The target is a DUF86 domain-containing protein.

Target sequence: MAQLIRITPNKARAASILRMVESTLEMISMLDANRFPSHIVREYYEALRELISIRLLLDGYIVKGEGAHKHMIHYLGEKNLLPLEDRKLIDELREIRNHISYDGFFVEAAYLQRKRLPILDVVTKLKKLISV

Starting minibinder sequence: MSREEKANKKYKKFLKSLSKKDIITFIFFLLFLLKQIKKFHLSEERREDIIEHARHYLKVFEKAGIKNEKVKKALKKAIKKLKKVEKESKKEKN

Backbone model:
């Protein structure tokens, strides 16, 4: 069962995670989307998840336990931080990432073609949530 | 065909489609991720995820016995980094 655990907010950790996210996004922009669509989608999801974790860190929380990723997405809804449609996209990516990681599922390049811009829009929105 | 069999077939097709350049690119992508573990304050979950993914693919490429010298050099470098990261991760848990 996932739980929100109180911690002391840590700006240095949050900034470090953000730098990692930005570095990773730059790296995957150089990968050929026709050759590595599954890995690009996976890294987009991990970037989104880390951005959510930064917002939690700034709010003084971490999430641990089974279903932690799903709980992180619900947190954004409970706090009215991100619209439902954007949260549904993140949850869709969470399910896809789980299939890639555990079931060997392979994402097609056509999926990435359709979803790349919507994904990047959500990245932008999440970056705004953790700035200022 | 079952969902698992379709996924396995697609995975094998993906691996067979990789050129030597693609394999080198992917190994350096994994090495890039492994280097981030020490450089940044990653979440524990992200750290473990990077290690698990790198371990899987580096093992796959190592068992493939690829003879290309650039691939062998990249693979040795990434495997060395993975082992170092795995040791450091175990120490931090203790």
């Amino acid at each position: 069962m996932a739980q929100l655990i109180r911690i002391t907010p840590n700006k240095a950790r949050a900034a470090s995670i953000l730098r990692m996210v930005e570095s990773t996004l730059e790296m995957i922009s150089m990968l050929d989307a026709n050759r590595f669509p599954s890995h690009i989608v996976r890294e987009y999801y991990e970037a989104l998840r880390e951005l959510i974790s930064i917002r939690l860190l700034l709010d003084g929380y971490i999430v641990k336990g089974e279903g932690a990723h799903k709980h992180m997405i619900h947190y954004l809804g409970e706090k009215n931080l991100l619209p439902l449609e954007d949260r549904k996209l993140i949850d869709e990516l969470r399910e896809i990432r789980n299939h890639i990681s555990y079931d060997g599922f392979f994402v097609e390049a056509a999926y990435l073609q359709r979803k790349r811009l919507p994904i990047l829009d959500v990245v932008t929105k999440l970056k705004k949530l953790i700035s200022v | 065909m079952s969902r698992e069999e379709k996924a396995n077939k697609k995975y094998k097709k993906f691996l067979k489609s990789l050129s030597k350049k693609d394999i080198i690119t992917f190994i350096f992508f994994l090495l890039f991720l492994l280097k981030q573990i020490k450089k940044f304050h990653l979440s524990e979950e992200r750290r473990e995820d990077i290690i698990e993914h790198a371990r899987h693919y580096l093992k796959v490429f190592e068992k493939a016995g690829i003879k290309n010298e650039k691939v062998k050099k990249a693979l040795k470098k990434a495997i060395k980094k993975l082992k170092k990261v795995e040791k450091e991760s175990k120490k931090e848990k203790n």

Every structure and binding effect described here is a computed prediction, and none is a measurement.

The first candidate, F29W in binder helix 2, scores level with the starting design, which remains the incumbent. F29 lies against target M27, L31 and E43. Tryptophan keeps these contacts and also reaches target H39, while binder S17 loses a hydrogen bond to target R35. This largely hydrophobic patch seems to accept a larger ring without rewarding it.

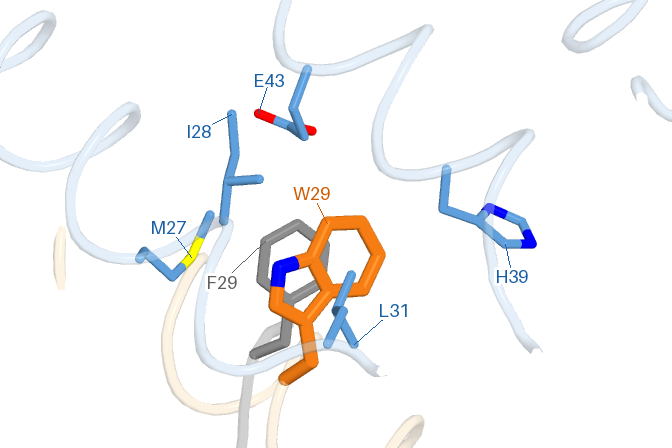
F29W beside target M27, I28, L31, H39 and E43, with the old side chain gray, the new one orange and target residues blue. Throughout, dashed lines are the polar contacts of just the one model drawn; the text counts only contacts that most of the models share.

D22F in helix 2, paired with H53Y in helix 3, scores far below the incumbent and is dropped. D22 forms a salt bridge with target R35, while H53 hydrogen-bonds to target R42 and rests against S101. The candidate has no reliable placement on the target. Large rings may be poor substitutes for these arginine partners, but either edit could be responsible.

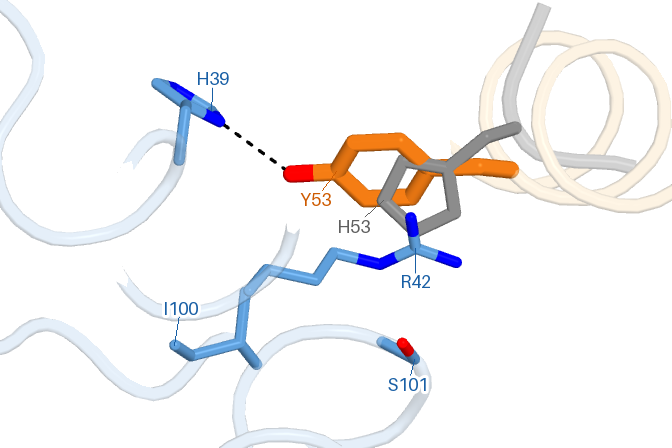
H53Y near target H39, R42, I100 and S101.

The calculation strongly disfavors the next pair, F32L in helix 2 and R46A in helix 3, and neither is kept. F32 covers target S23, T24 and M27. R46, although close to the positive target R42, forms a salt bridge with target E43 and lies along E46 and E50. Both replacements shrink a contacting side chain, and alanine also removes a charge suited to those glutamates. No dependable bound structure emerges.

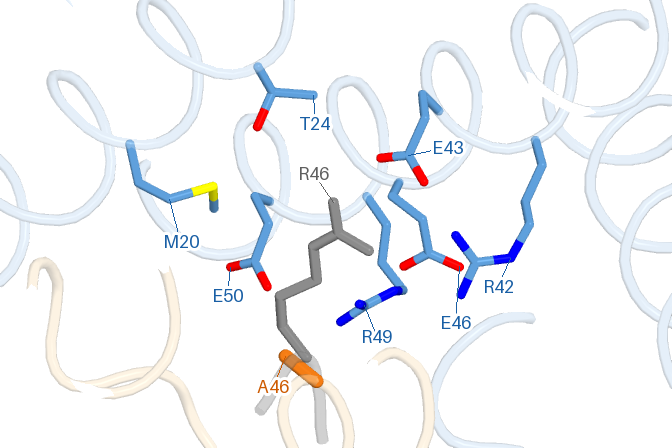
R46A near target R42, E43, E46 and E50.

Combining D22W with H41D, in the loop between helices 2 and 3, gives a candidate predicted to bind much more weakly, so the incumbent stays. Tryptophan gives up the salt bridge to target R35. Aspartate replaces a ring that sits against target R13 and S16, in a residue whose backbone hydrogen-bonds to S16. The binding geometry becomes uncertain, and the two effects cannot be separated.

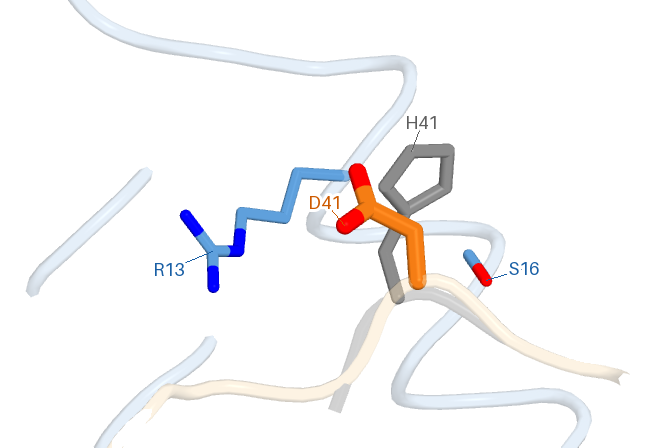
H41D beside target R13 and S16.

A7G in helix 1, together with I50L in helix 3, scores below the incumbent and is discarded. A7 touches target G104 and I50 only grazes target M20, but neither replacement holds a consistent contact. Binder S17 also loses a hydrogen bond to target R35. Glycine removes a methyl group and tends to loosen helices, which may contribute.

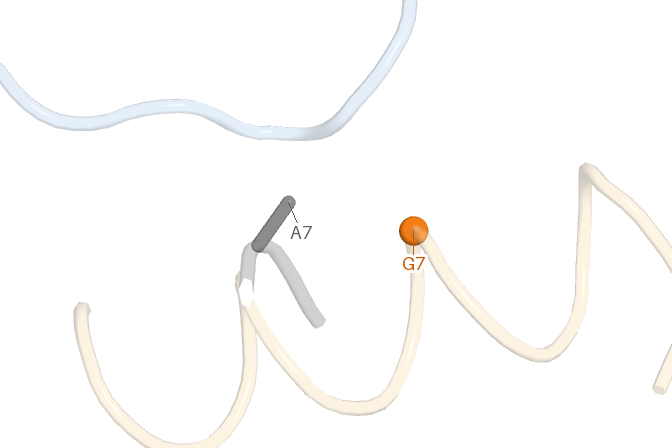
A7G with the old binder laid onto the new pose and no target residue close enough to be drawn.

R46E, made alone, is strongly disfavored by the calculation and is not carried forward. The arginine that paired with target E43 becomes an acid at a site lined by target E43, E46 and E50, and the complex can no longer be modelled with confidence. Charge repulsion is the likely cause.

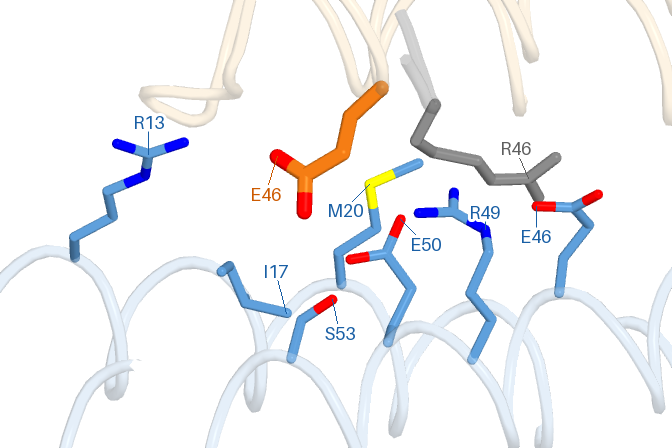
R46E near target E46, R49 and E50.

With F14Y in helix 1 and Y57E in helix 3, the binder is predicted to bind more tightly, and this candidate becomes the incumbent. F14 lies among target F36, H39 and F106. Tyrosine keeps F106, leans on target R35 and hydrogen-bonds to its backbone. E57 gives up the contact and hydrogen bond that Y57 made with target H39. Elsewhere, binder T25 meets target F36 and binder F29 reaches target I28. The gain may reflect this small resettling, and neither edit can be credited alone.

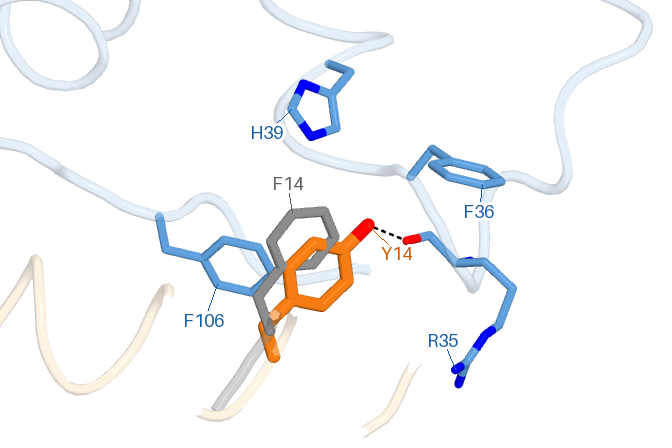
F14Y among target R35, F36, H39 and F106.

D22E and F26L, both in helix 2, score above the incumbent and are carried forward together. Glutamate preserves the salt bridge to target R35, and its longer chain also rests against R35 and F36. Leucine maintains the contacts of F26 with target F36 and H39, so an aromatic ring appears unnecessary there. Binder E57 now hydrogen-bonds to target H39. Extra reach with the same charge is a plausible advantage at position 22, though leucine may contribute too.

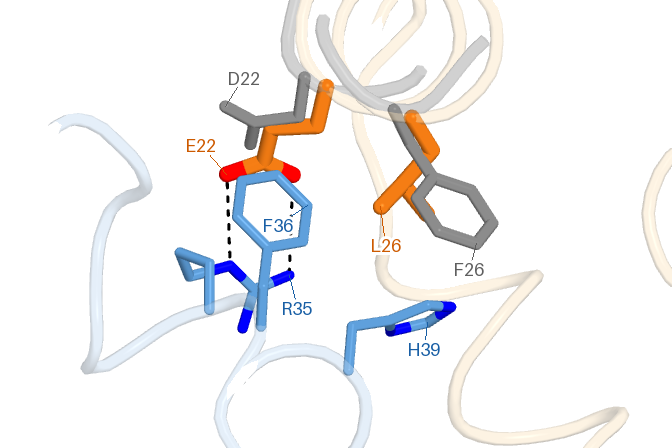
D22E and F26L beside target R35, F36 and H39.

The calculation favors Y11R in helix 1, which joins the incumbent. Y11 has no lasting contact with the target, whereas arginine hydrogen-bonds to the backbone of target S101 and lies against G104. A long, flexible hydrogen-bond donor seems well suited to this exposed backbone. Binder K10 also gains contact with target G104 and binder H41 hydrogen-bonds to target R13, while binder E45 loses hold of target H69.

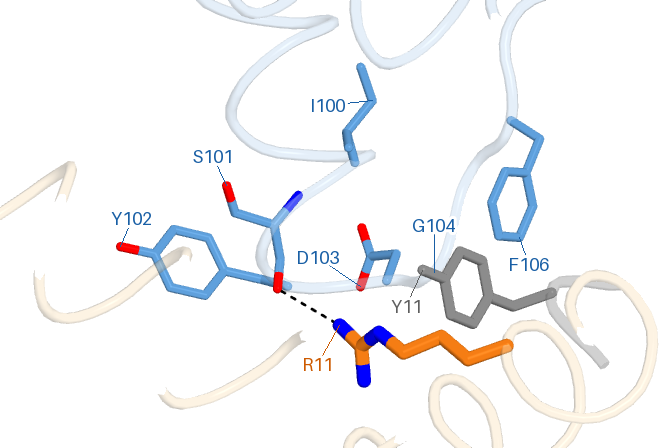
Y11R beside the target stretch from I100 to G104, and F106.

D49R plus H53E, both in helix 3, is predicted to bind more weakly, leaving the incumbent unchanged. D49 forms salt bridges with target R42 and R97, despite lying near target E46. Arginine pairs with E46 instead but brings a positive charge close to R97. E53 turns the histidine's contact with target R42 into a salt bridge, at the price of approaching target E43. Each new pairing thus comes with a repulsion, which may explain the net loss.

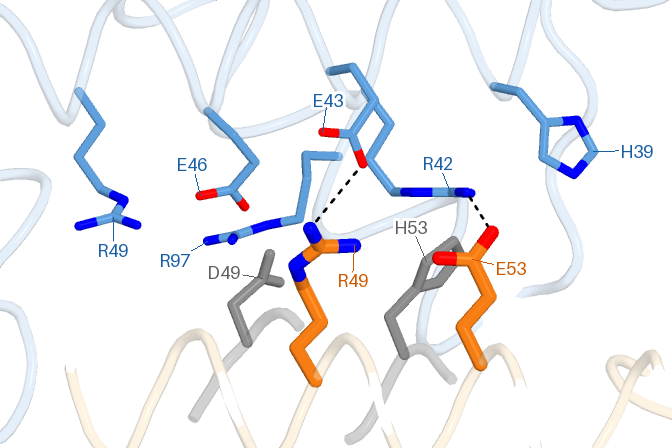
D49R and H53E among target R42, E43, E46 and R97.

R46N scores below the incumbent and is set aside. Asparagine hydrogen-bonds to target E50 but loses the salt bridge with target E43 and the contact with target E46. Binder H41 and L42 also let go of target R13, although new polar contacts form elsewhere. Arginine appears the best match for this acidic patch: a neutral polar residue costs something, and an acid costs much more.

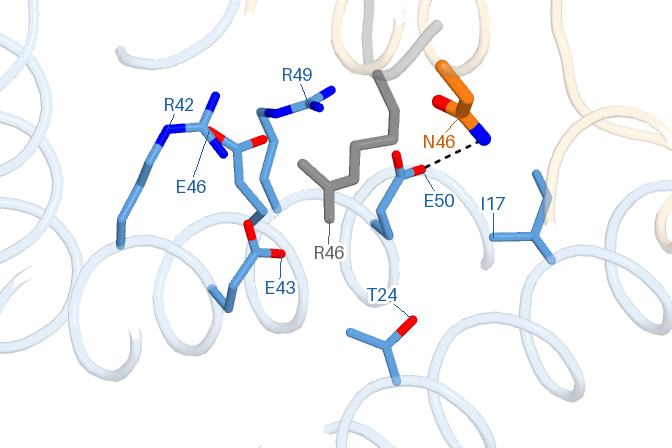
R46N near target E43, E46 and E50.

Y14R with F29P is predicted to bind far more weakly, and both edits are dropped. In the incumbent, Y14 rests on target H39 and F106. Arginine keeps F106 and hydrogen-bonds to the backbone of target R35, but sits near that residue's positive charge. Proline retains target M27 and L31, loses I28 and E43, and probably distorts binder helix 2. Repulsion and distortion could each contribute.

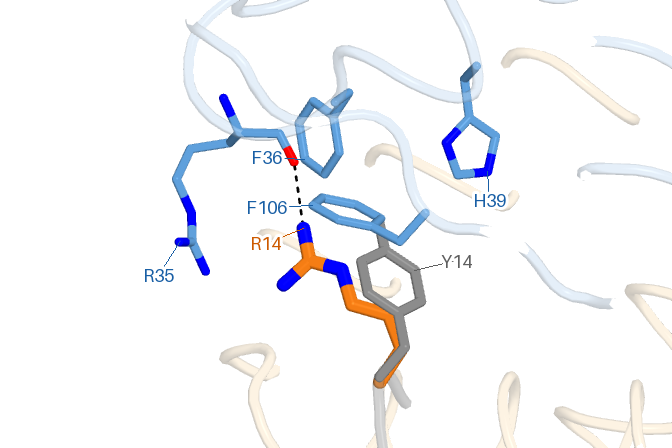
Y14R among target R35, F36, H39 and F106.

The calculation disfavors F40V in the loop combined with D49F, so the incumbent stands. F40 spans target R19, M20 and S23, while the smaller valine touches I17 and M20. F49 lies against target R42 and R97 but cannot form the aspartate's salt bridges. Binder H41 also loses its hydrogen bonds to target R13 and S16. Both a looser loop and the missing charge are plausible causes.

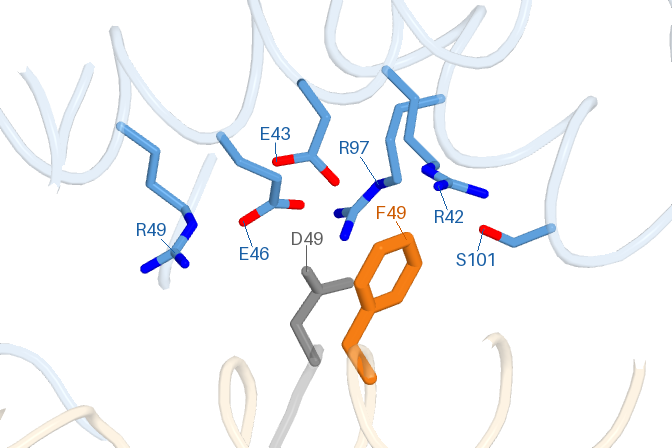
D49F near target R42, E46 and R97.

Y14F, a return to the starting residue, scores about the same as the incumbent, and tyrosine stays. Both rings contact target H39 and F106. The hydroxyl therefore seems dispensable in this background, which hints that Y57E mattered in the earlier paired gain without establishing it.

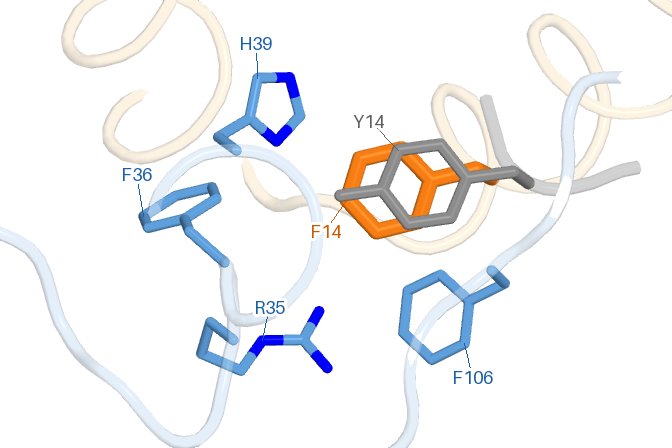
Y14F beside target R35, F36, H39 and F106.

R11Q together with L26M scores below the incumbent and is not kept. Glutamine loses the hydrogen bond to the backbone of target S101 and the contact with G104, and only brushes target F106. Methionine meets target F36 and H39 just as leucine does. The contacts point toward position 11, consistent with the gain from Y11R, though methionine is not tested alone.

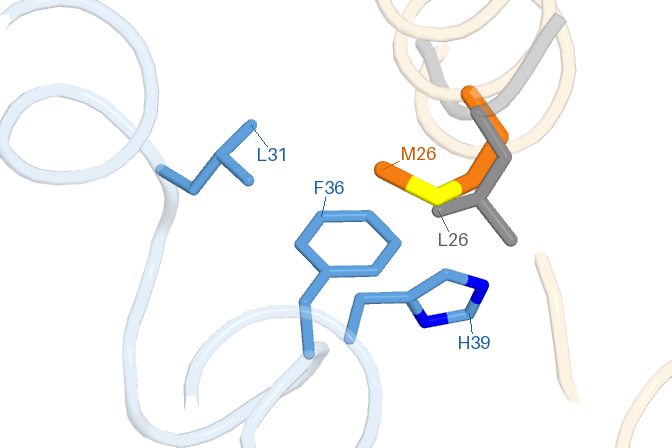
L26M near target L31, F36 and H39.

Y14Q leaves predicted binding essentially unchanged, and the incumbent is retained. Glutamine gives up target H39, keeps F106 and adds a hydrogen bond to the backbone of target G104. That exchange may offset the loss of the ring.

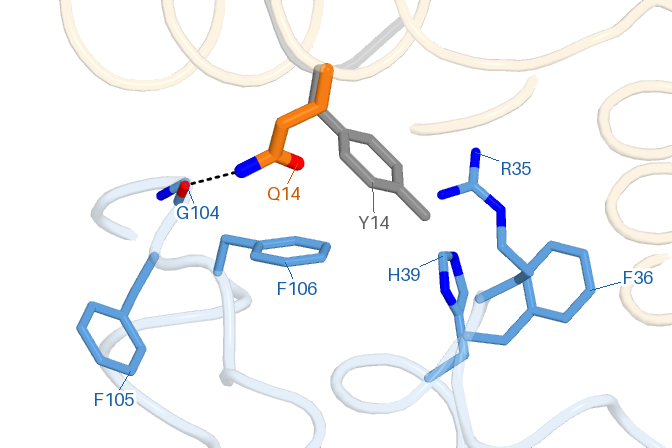
Y14Q near target H39, G104 and F106.

The best design overall carries Y11R, F14Y, D22E, F26L and Y57E. It scores far above the starting design, and its interface is modelled with confidence.

Final sequence: MSREEKANKKRKKYLKSLSKKEIITLIFFLLFLLKQIKKFHLSEERREDIIEHARHELKVFEKAGIKNEKVKKALKKAIKKLKKVEKESKKEKN

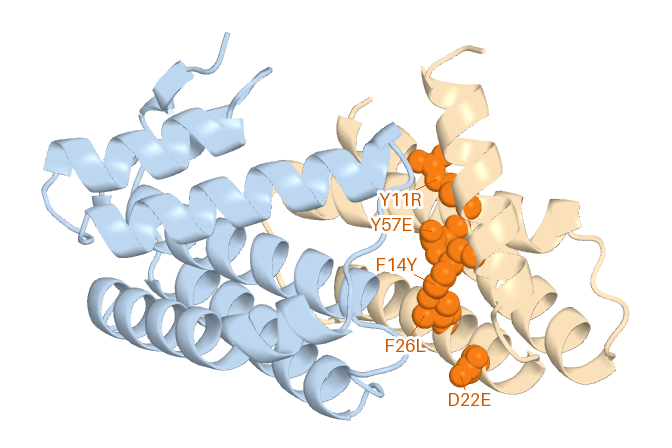
The final complex, with the target pale blue, the binder pale orange and side chains that differ from the start as orange spheres.

Against this target, the predictions favor a hydrophobic face on the binder flanked by well-matched polar residues. The clearest preferences, each isolated by single edits, are arginine at binder position 46, facing target E43, E46 and E50, and arginine at position 11, reaching the backbone of target S101. Paired edits support glutamate at position 22 for target R35, aspartate at 49 for target R42 and R97, and glutamate at 57 near target H39.

On the hydrophobic face, the favored design places L26 against target F36 and H39, F29 and F32 around target M27, and F40 over target M20. It keeps H41 against target R13 and S16, and H53 against target R42. Position 29 also tolerates tryptophan, and position 14, beside target F106, accepts tyrosine, phenylalanine or glutamine.

The calculation argues most clearly against an acid at binder position 46. With less certainty, since these edits come in pairs, it also disfavors aromatic rings at 22, loss of the negative charge at 49, smaller side chains at 32 and 40, and glycine or proline in the contacting helices.